# Side-chain replacements in a helical minibinder against sirohydrochlorin cobaltochelatase

An arginine projects from a helix of Saccharolobus islandicus sirohydrochlorin cobaltochelatase, offering a binder both a charged tip and a long aliphatic stem. The surface around it was the target for a 64-residue minibinder that lay against it with two helices.

Target sequence: MLGVLLVLHGSKIPEWKDVGIKYAEYLSRYFNLVEFGFLEFNKPTLSEALSNLLAKGANKIVVVPLLFATGTHFKRDIPRLLGIDGDEKKIQYMGKEIEIIIADPLGFDEKIGEVLVKRVNETYNKNY

Starting binder sequence: MSADEKRQMLIKEETELLAQMKAGHAEAVATRKKNGSTLEIDFNIHIYERGIAIIEKDIVRLRQ

Computed backbone of the complex, before any changes:
């Protein structure tokens, strides 16, 4: 059973948490098991989100960072927060075989570029 | 940055992540003690224990 784990950076600013949750809700329109987890500052933690998916019967996890880039620091932290060695893809969690695959961060994507163009035009049209 | 300075920065970063993981583990253990075992809390504790072991091994290696 597929579980989707949306990774959010976390923030002490409440508005950033709300935006991340909206993206998790969007993913839930397409996938049955979606959880979100934060790298720091907010609950649930990444470990808590993964444990929730596993308890719901997920055995194939796609981890999706809502980040433009993970950098070297984040590339190491996400696996550790999930309790995996960076080389592992099939892991035994309490006698269950679990497959975890971490997707690439967003990086450059033309659809993201389209949102930026829209923001420029909307702001210009409102004010000039 | 020298190789030794890079190694010391990595040790610091791993130590900070270890502290975060240990705090999460302690909270999960306390929750299980208070509320009893569930499948979710037992998975959560297991995930923290795996991550802590990995980080501790890496810190030992970095200090050699």
């Amino acid at each position: 059973m597929l579980g989707v784990l949306l990774v959010l950076h976390g923030s002490k600013i409440p508005e950033w948490k709300d935006v991340g949750i909206k993206y998790a809700e969007y993913l839930s329109r397409y996938f049955n098991l979606v959880e979100f987890g934060f790298l720091e500052f907010n609950k649930p933690t990444l470990s808590e989100a993964l444990s929730n998916l596993l308890a719901k019967g997920a055995n194939k996890i796609v981890v999706v960072p809502l980040l433009f880039a993970t950098g070297t620091h984040f590339k190491r932290d996400i696996p550790r927060l999930l309790g995996i060695d960076g080389d592992e893809k099939k892991i035994q969690y309490m006698g269950k075989e679990i497959e975890i695959i971490i997707a690439d961060p967003l990086g450059f994507d033309e659809k993201i570029g389209e949102v930026l163009v829209k923001r420029v035009n909307e702001t210009y049209n409102k004010n000039y | 940055m020298s190789a030794d300075e890079k190694r010391q920065m990595l040790i610091k970063e791993e130590t900070e992540l270890l502290a975060q993981m240990k705090a999460g583990h302690a909270e999960a253990v306390a929750t299980r003690k208070k509320n009893g075992s569930t499948l979710e809390i037992d998975f959560n504790i297991h995930i923290y224990e795996r991550g802590i072991a990995i980080i501790e091994k890496d810190i030992v290696r970095l200090r050699q």

All structures and changes in binding described here were computed, and none was checked by experiment.

In the starting model that arginine, target R80, lay among binder E14, L17, I54, I55 and D58. The binder's second helix also ran along the target helix spanning S47 to A55, presenting its own F43, N44 and I47. Each new design was made from, and compared with, the best one so far, called the working design.

## Design 1: M21L+E40A

The predicted outcome of M21L+E40A was improved engagement of the target. On the binder's first helix, leucine kept methionine's contact with target L81. On the second, E40 had rested against target S51, N52 and A55 and hydrogen bonded to N52, whereas alanine only grazed them.

Leucine may have supplied the same hydrophobic contact with less flexibility to lose, and alanine may have spared the cost of partly burying a charge, but their effects could not be separated. Both entered the working design.

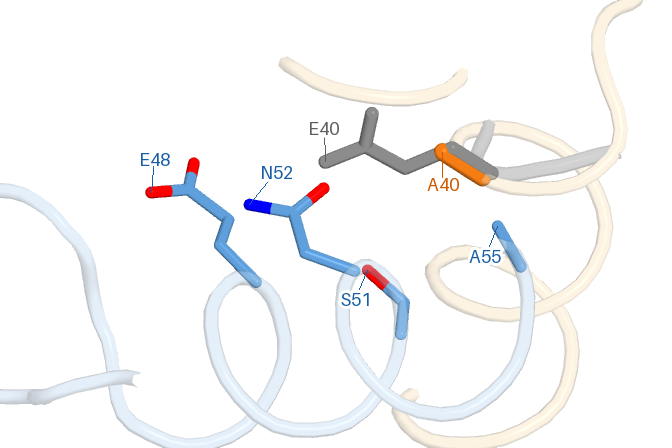
E40A is shown beside target E48, S51, N52 and A55, with the old side chain gray, the new one orange and target residues blue. Each close-up shows one of several predicted models, with close polar atoms joined by dashes; the discussion ignores those that don't recur across predictions.

## Design 2: I47Q

The I47Q variant lost predicted affinity. Binder I47, midway along the second helix, had nestled against target S47, L50 and L82. Glutamine exchanged that packing for hydrogen bonds to the backbone of target L82 and G83, which probably did not repay the loss of a hydrophobic group between leucines. Isoleucine stayed.

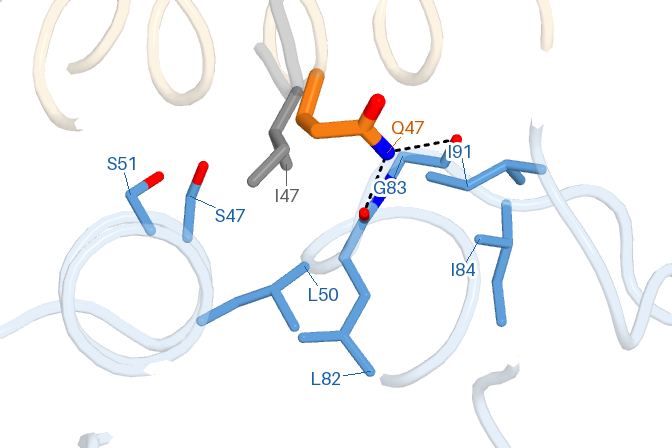
I47Q is shown with target S47, L50, L82, G83 and their neighbours.

## Design 3: I54E

Introduced into the working design, I54E weakened modelled binding. Further along the second helix, isoleucine had covered target R80, I84 and D85. Glutamate held contact only with D85, bringing like charges together. Repulsion and lost packing were the likely costs, and the replacement was dropped.

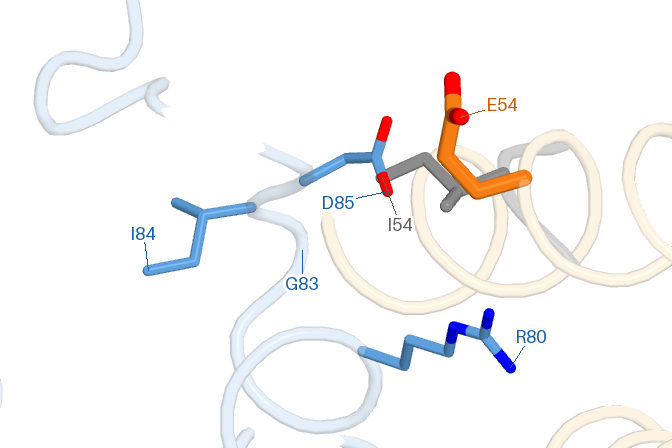
I54E is shown with target R80, G83, I84 and D85.

## Design 4: K57R

For K57R, the computed outcome was a slight improvement. Lysine, near the end of the binder's second helix, had no lasting partner, while arginine formed a salt bridge with target D85. Its longer reach and broad guanidinium group plausibly made the carboxylate easier to engage. R57 was carried forward.

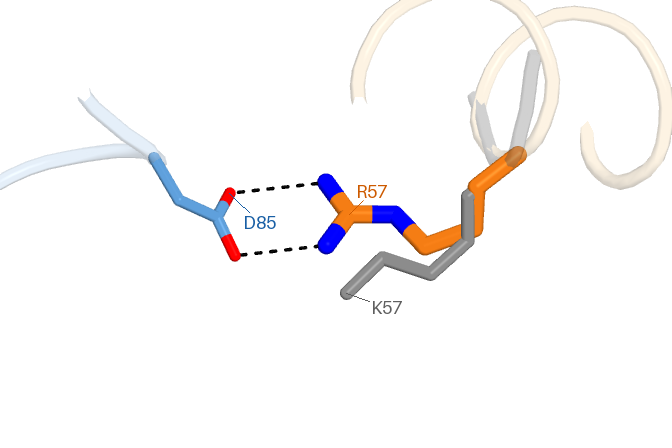
K57R is shown with target D85.

## Design 5: G51Q+D58E

The G51Q+D58E variant showed a large loss of predicted affinity. Binder G51 had only brushed target R80 and G83, and glutamine there hydrogen bonded to the backbone of target L81. Lengthening binder D58 to glutamate broke its salt bridge with target R80.

On the first helix, binder L17 lost target D77 and L81, and binder Q20 lost its bond to the target L39 backbone, although F43 on the second helix gained contacts. A side chain in glycine's place may have shifted the whole binder, but neither replacement was tested alone. Neither was kept.

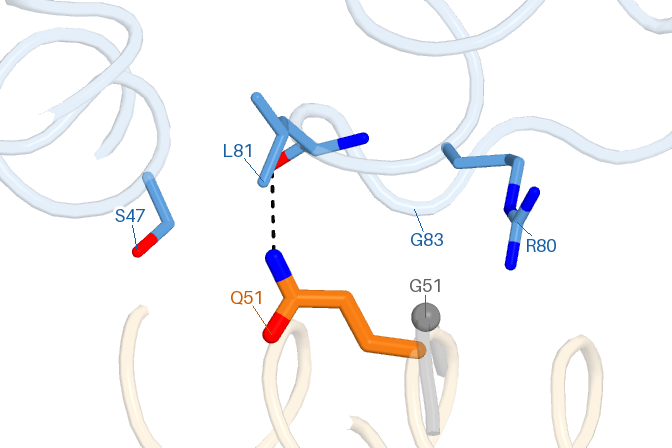
G51Q is shown with target S47, R80, L81 and G83.

## Design 6: Q20I+N44L

Placed in the working design, Q20I+N44L left predicted binding about the same. Isoleucine gave up binder Q20's hydrogen bond to the target L39 backbone and found no regular partner. Leucine traded binder N44's hydrogen bonding with target S47 for packing across S47, E48 and S51. Elsewhere, binder E13 gained a salt bridge to target R76, and binder Y48 lost its bond to target T45. These changes may have cancelled or each been small, and the pair was not adopted.

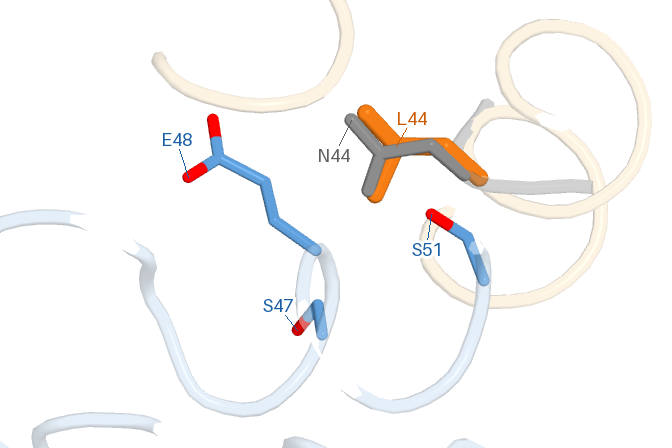
N44L is shown with target S47, E48 and S51.

## Design 7: D42W+I47H

The modelled outcome of D42W+I47H was a large loss of engagement. On the second helix, tryptophan kept binder D42's contact with target M94 and added target Y93. Histidine still touched target L50, but exchanged isoleucine's packing against S47, S51 and L82 for L54 and Y93, hydrogen bonding to Y93 and the L82 backbone.

The new contacts did not themselves explain so large a drop. Burying a polar ring among leucines would fit the I47Q result, though the tryptophan could also have contributed. Both were discarded.

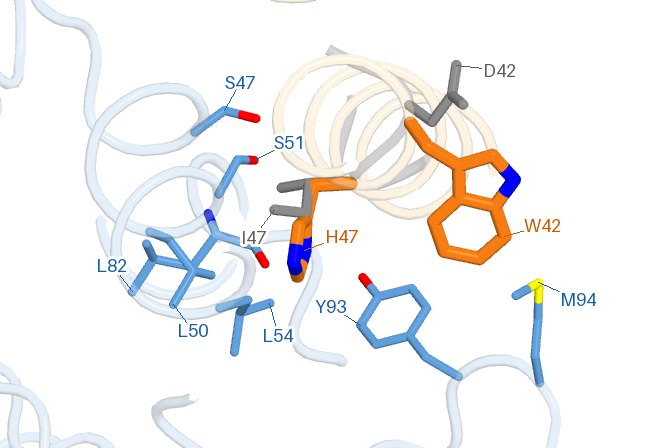
I47H and D42W are shown with target L50, L54, L82, Y93, M94 and nearby serines.

## Design 8: E14D

The E14D variant gained predicted affinity. In the working design, E14 on the binder's first helix paired only with target R80, although it had also reached target R76 in the starting model. Aspartate bridged both arginines. The shorter side chain probably held the same charge between them with less freedom to wander. D14 joined the working design.

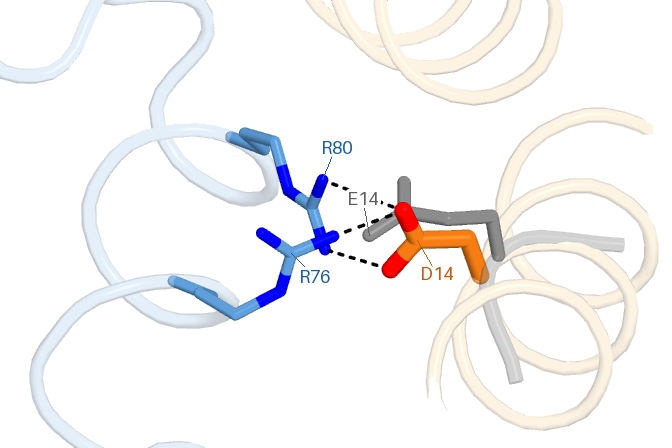
E14D is shown with target R76 and R80.

## Design 9: N44Q

Introduced into the working design, N44Q reduced computed binding. Binder N44 had fitted against target S47, E48 and S51, hydrogen bonding to S47 and the E48 backbone. Glutamine still touched S47 and E48 but lost those bonds and the S51 contact. Its extra methylene seemed too much for helices lying this close, and asparagine stayed.

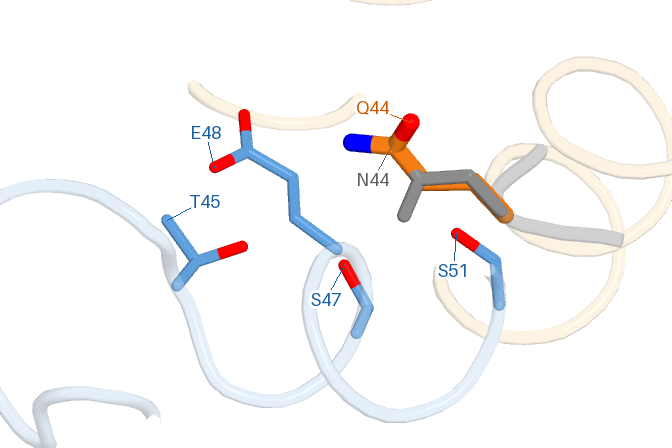
N44Q is shown with target T45, S47, E48 and S51.

## Design 10: N44Y

For N44Y, the predicted outcome was a large loss. Tyrosine lay against target S47, E48 and S51 and reached target T45 with a hydrogen bond, while asparagine's bonds disappeared. As with glutamine, binder L39 came away from target A55, suggesting that a larger residue levered the helices apart. The replacement was dropped.

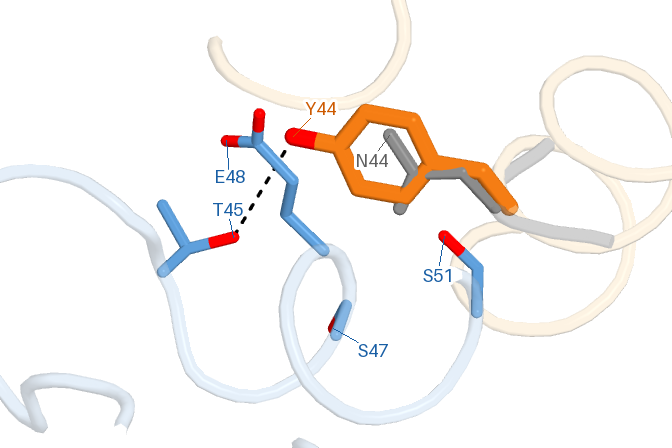
N44Y is shown with target T45, S47, E48 and S51.

## Design 11: N44L

The N44L variant, now without Q20I, roughly matched the working design in predicted affinity. Leucine preserved the packing against target S47, E48 and S51 with none of asparagine's hydrogen bonds. Lost bonds alone therefore could hardly explain the glutamine and tyrosine results. Leucine resembles asparagine in length and branching, so shape appeared to matter more than polarity. The working design kept N44.

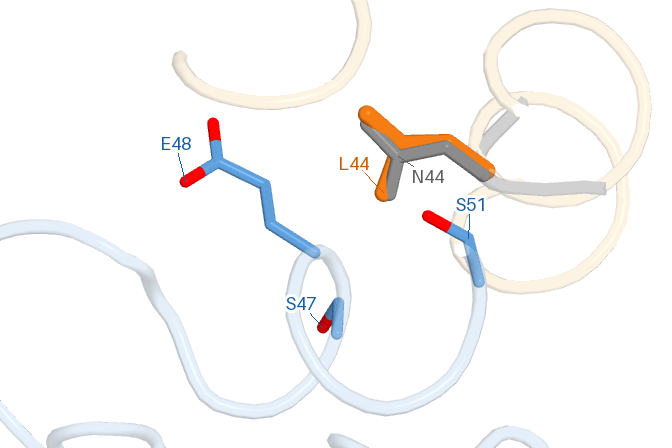
N44L is shown against target S47, E48 and S51.

## Design 12: D58Y

Placed in the working design, D58Y lowered predicted binding. Aspartate had formed a salt bridge with target R80, whereas tyrosine leaned on that arginine and hydrogen bonded to target D85. These contacts apparently did not make up for the charge pair, which had also vanished in G51Q+D58E. Binder D58 was retained.

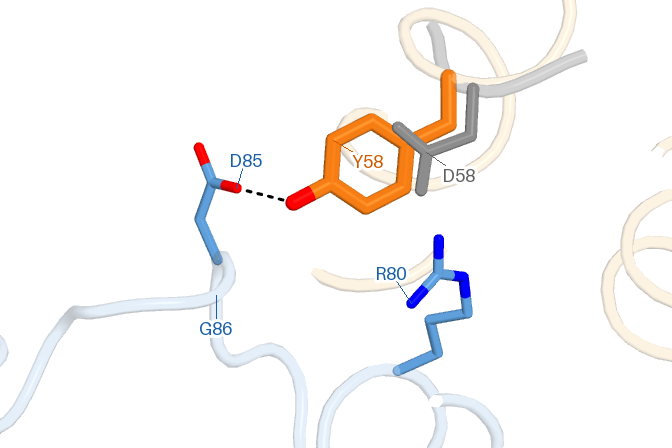
D58Y is shown with target R80, D85 and G86.

## Design 13: A40N+Y48A

The computed outcome of A40N+Y48A was essentially no change in engagement. Asparagine kept binder A40's backbone hydrogen bond to target S51, and added a bond to target N52 and contact with A55. Trimming binder Y48 removed its bond to target T45 and its packing against S47. A gain at one position may have offset a loss at the other, or both may have mattered little. Neither was carried forward.

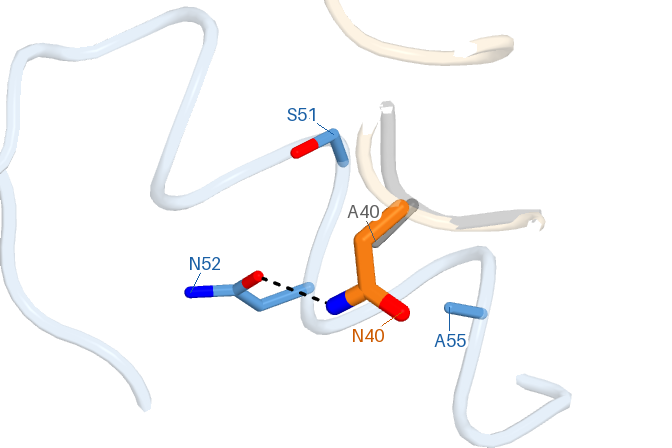
A40N is shown with target S51, N52 and A55.

## Design 14: I55V+V60A

The I55V+V60A variant made a slight gain in predicted affinity. Late in the binder's second helix, V55 rested against target R80 as isoleucine had, and position 60 made no persistent target contact before or after. The contacts offered no explanation for the gain. Both replacements were kept.

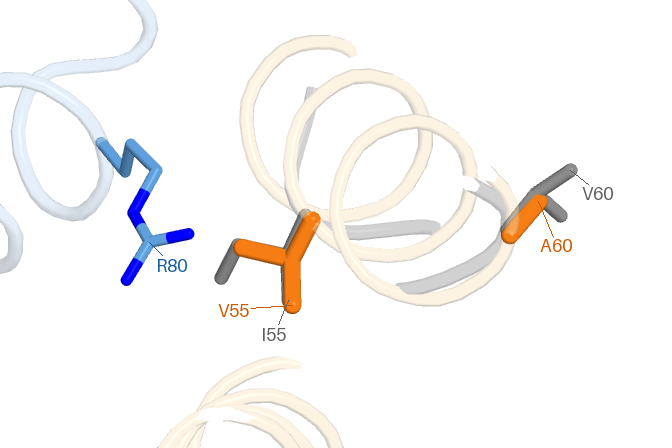
I55V and V60A are shown with target R80.

## The final design and what the target favored

The best design overall carried E14D+M21L+E40A+I55V+K57R+V60A. Its predicted binding was far better than that of the start, and its interface was modelled with confidence.

Final binder sequence: MSADEKRQMLIKEDTELLAQLKAGHAEAVATRKKNGSTLAIDFNIHIYERGIAIVERDIARLRQ

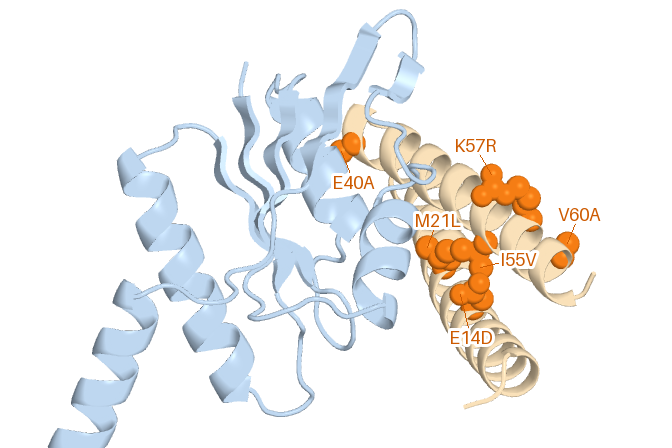
The final complex is shown with the target pale blue, the binder pale orange and the side chains that differ from the start as orange spheres.

The predictions favored matched charges around target R80: aspartate at binder position 14 to bridge target R76 and R80, aspartate at 58 to pair with R80 and, more modestly, arginine at 57 for target D85. They also favored hydrophobic packing, with binder I47 against target L50 and L82, and binder I54 against target R80 and I84. Binder L17, L21, F43 and V55 extended that packing, and binder R50 paired with target E88, though their individual contributions were not isolated.

At binder position 44, the models preferred a compact asparagine or leucine to glutamine or tyrosine. They disfavored polar replacements at 47, an acid at 54 beside target D85, and giving up the salt bridge at 58. Keeping binder positions 40 and 51 small was consistent with the predictions, but rested only on paired replacements. New hydrogen bonds generally did not compensate for lost hydrophobic fit or charge pairing.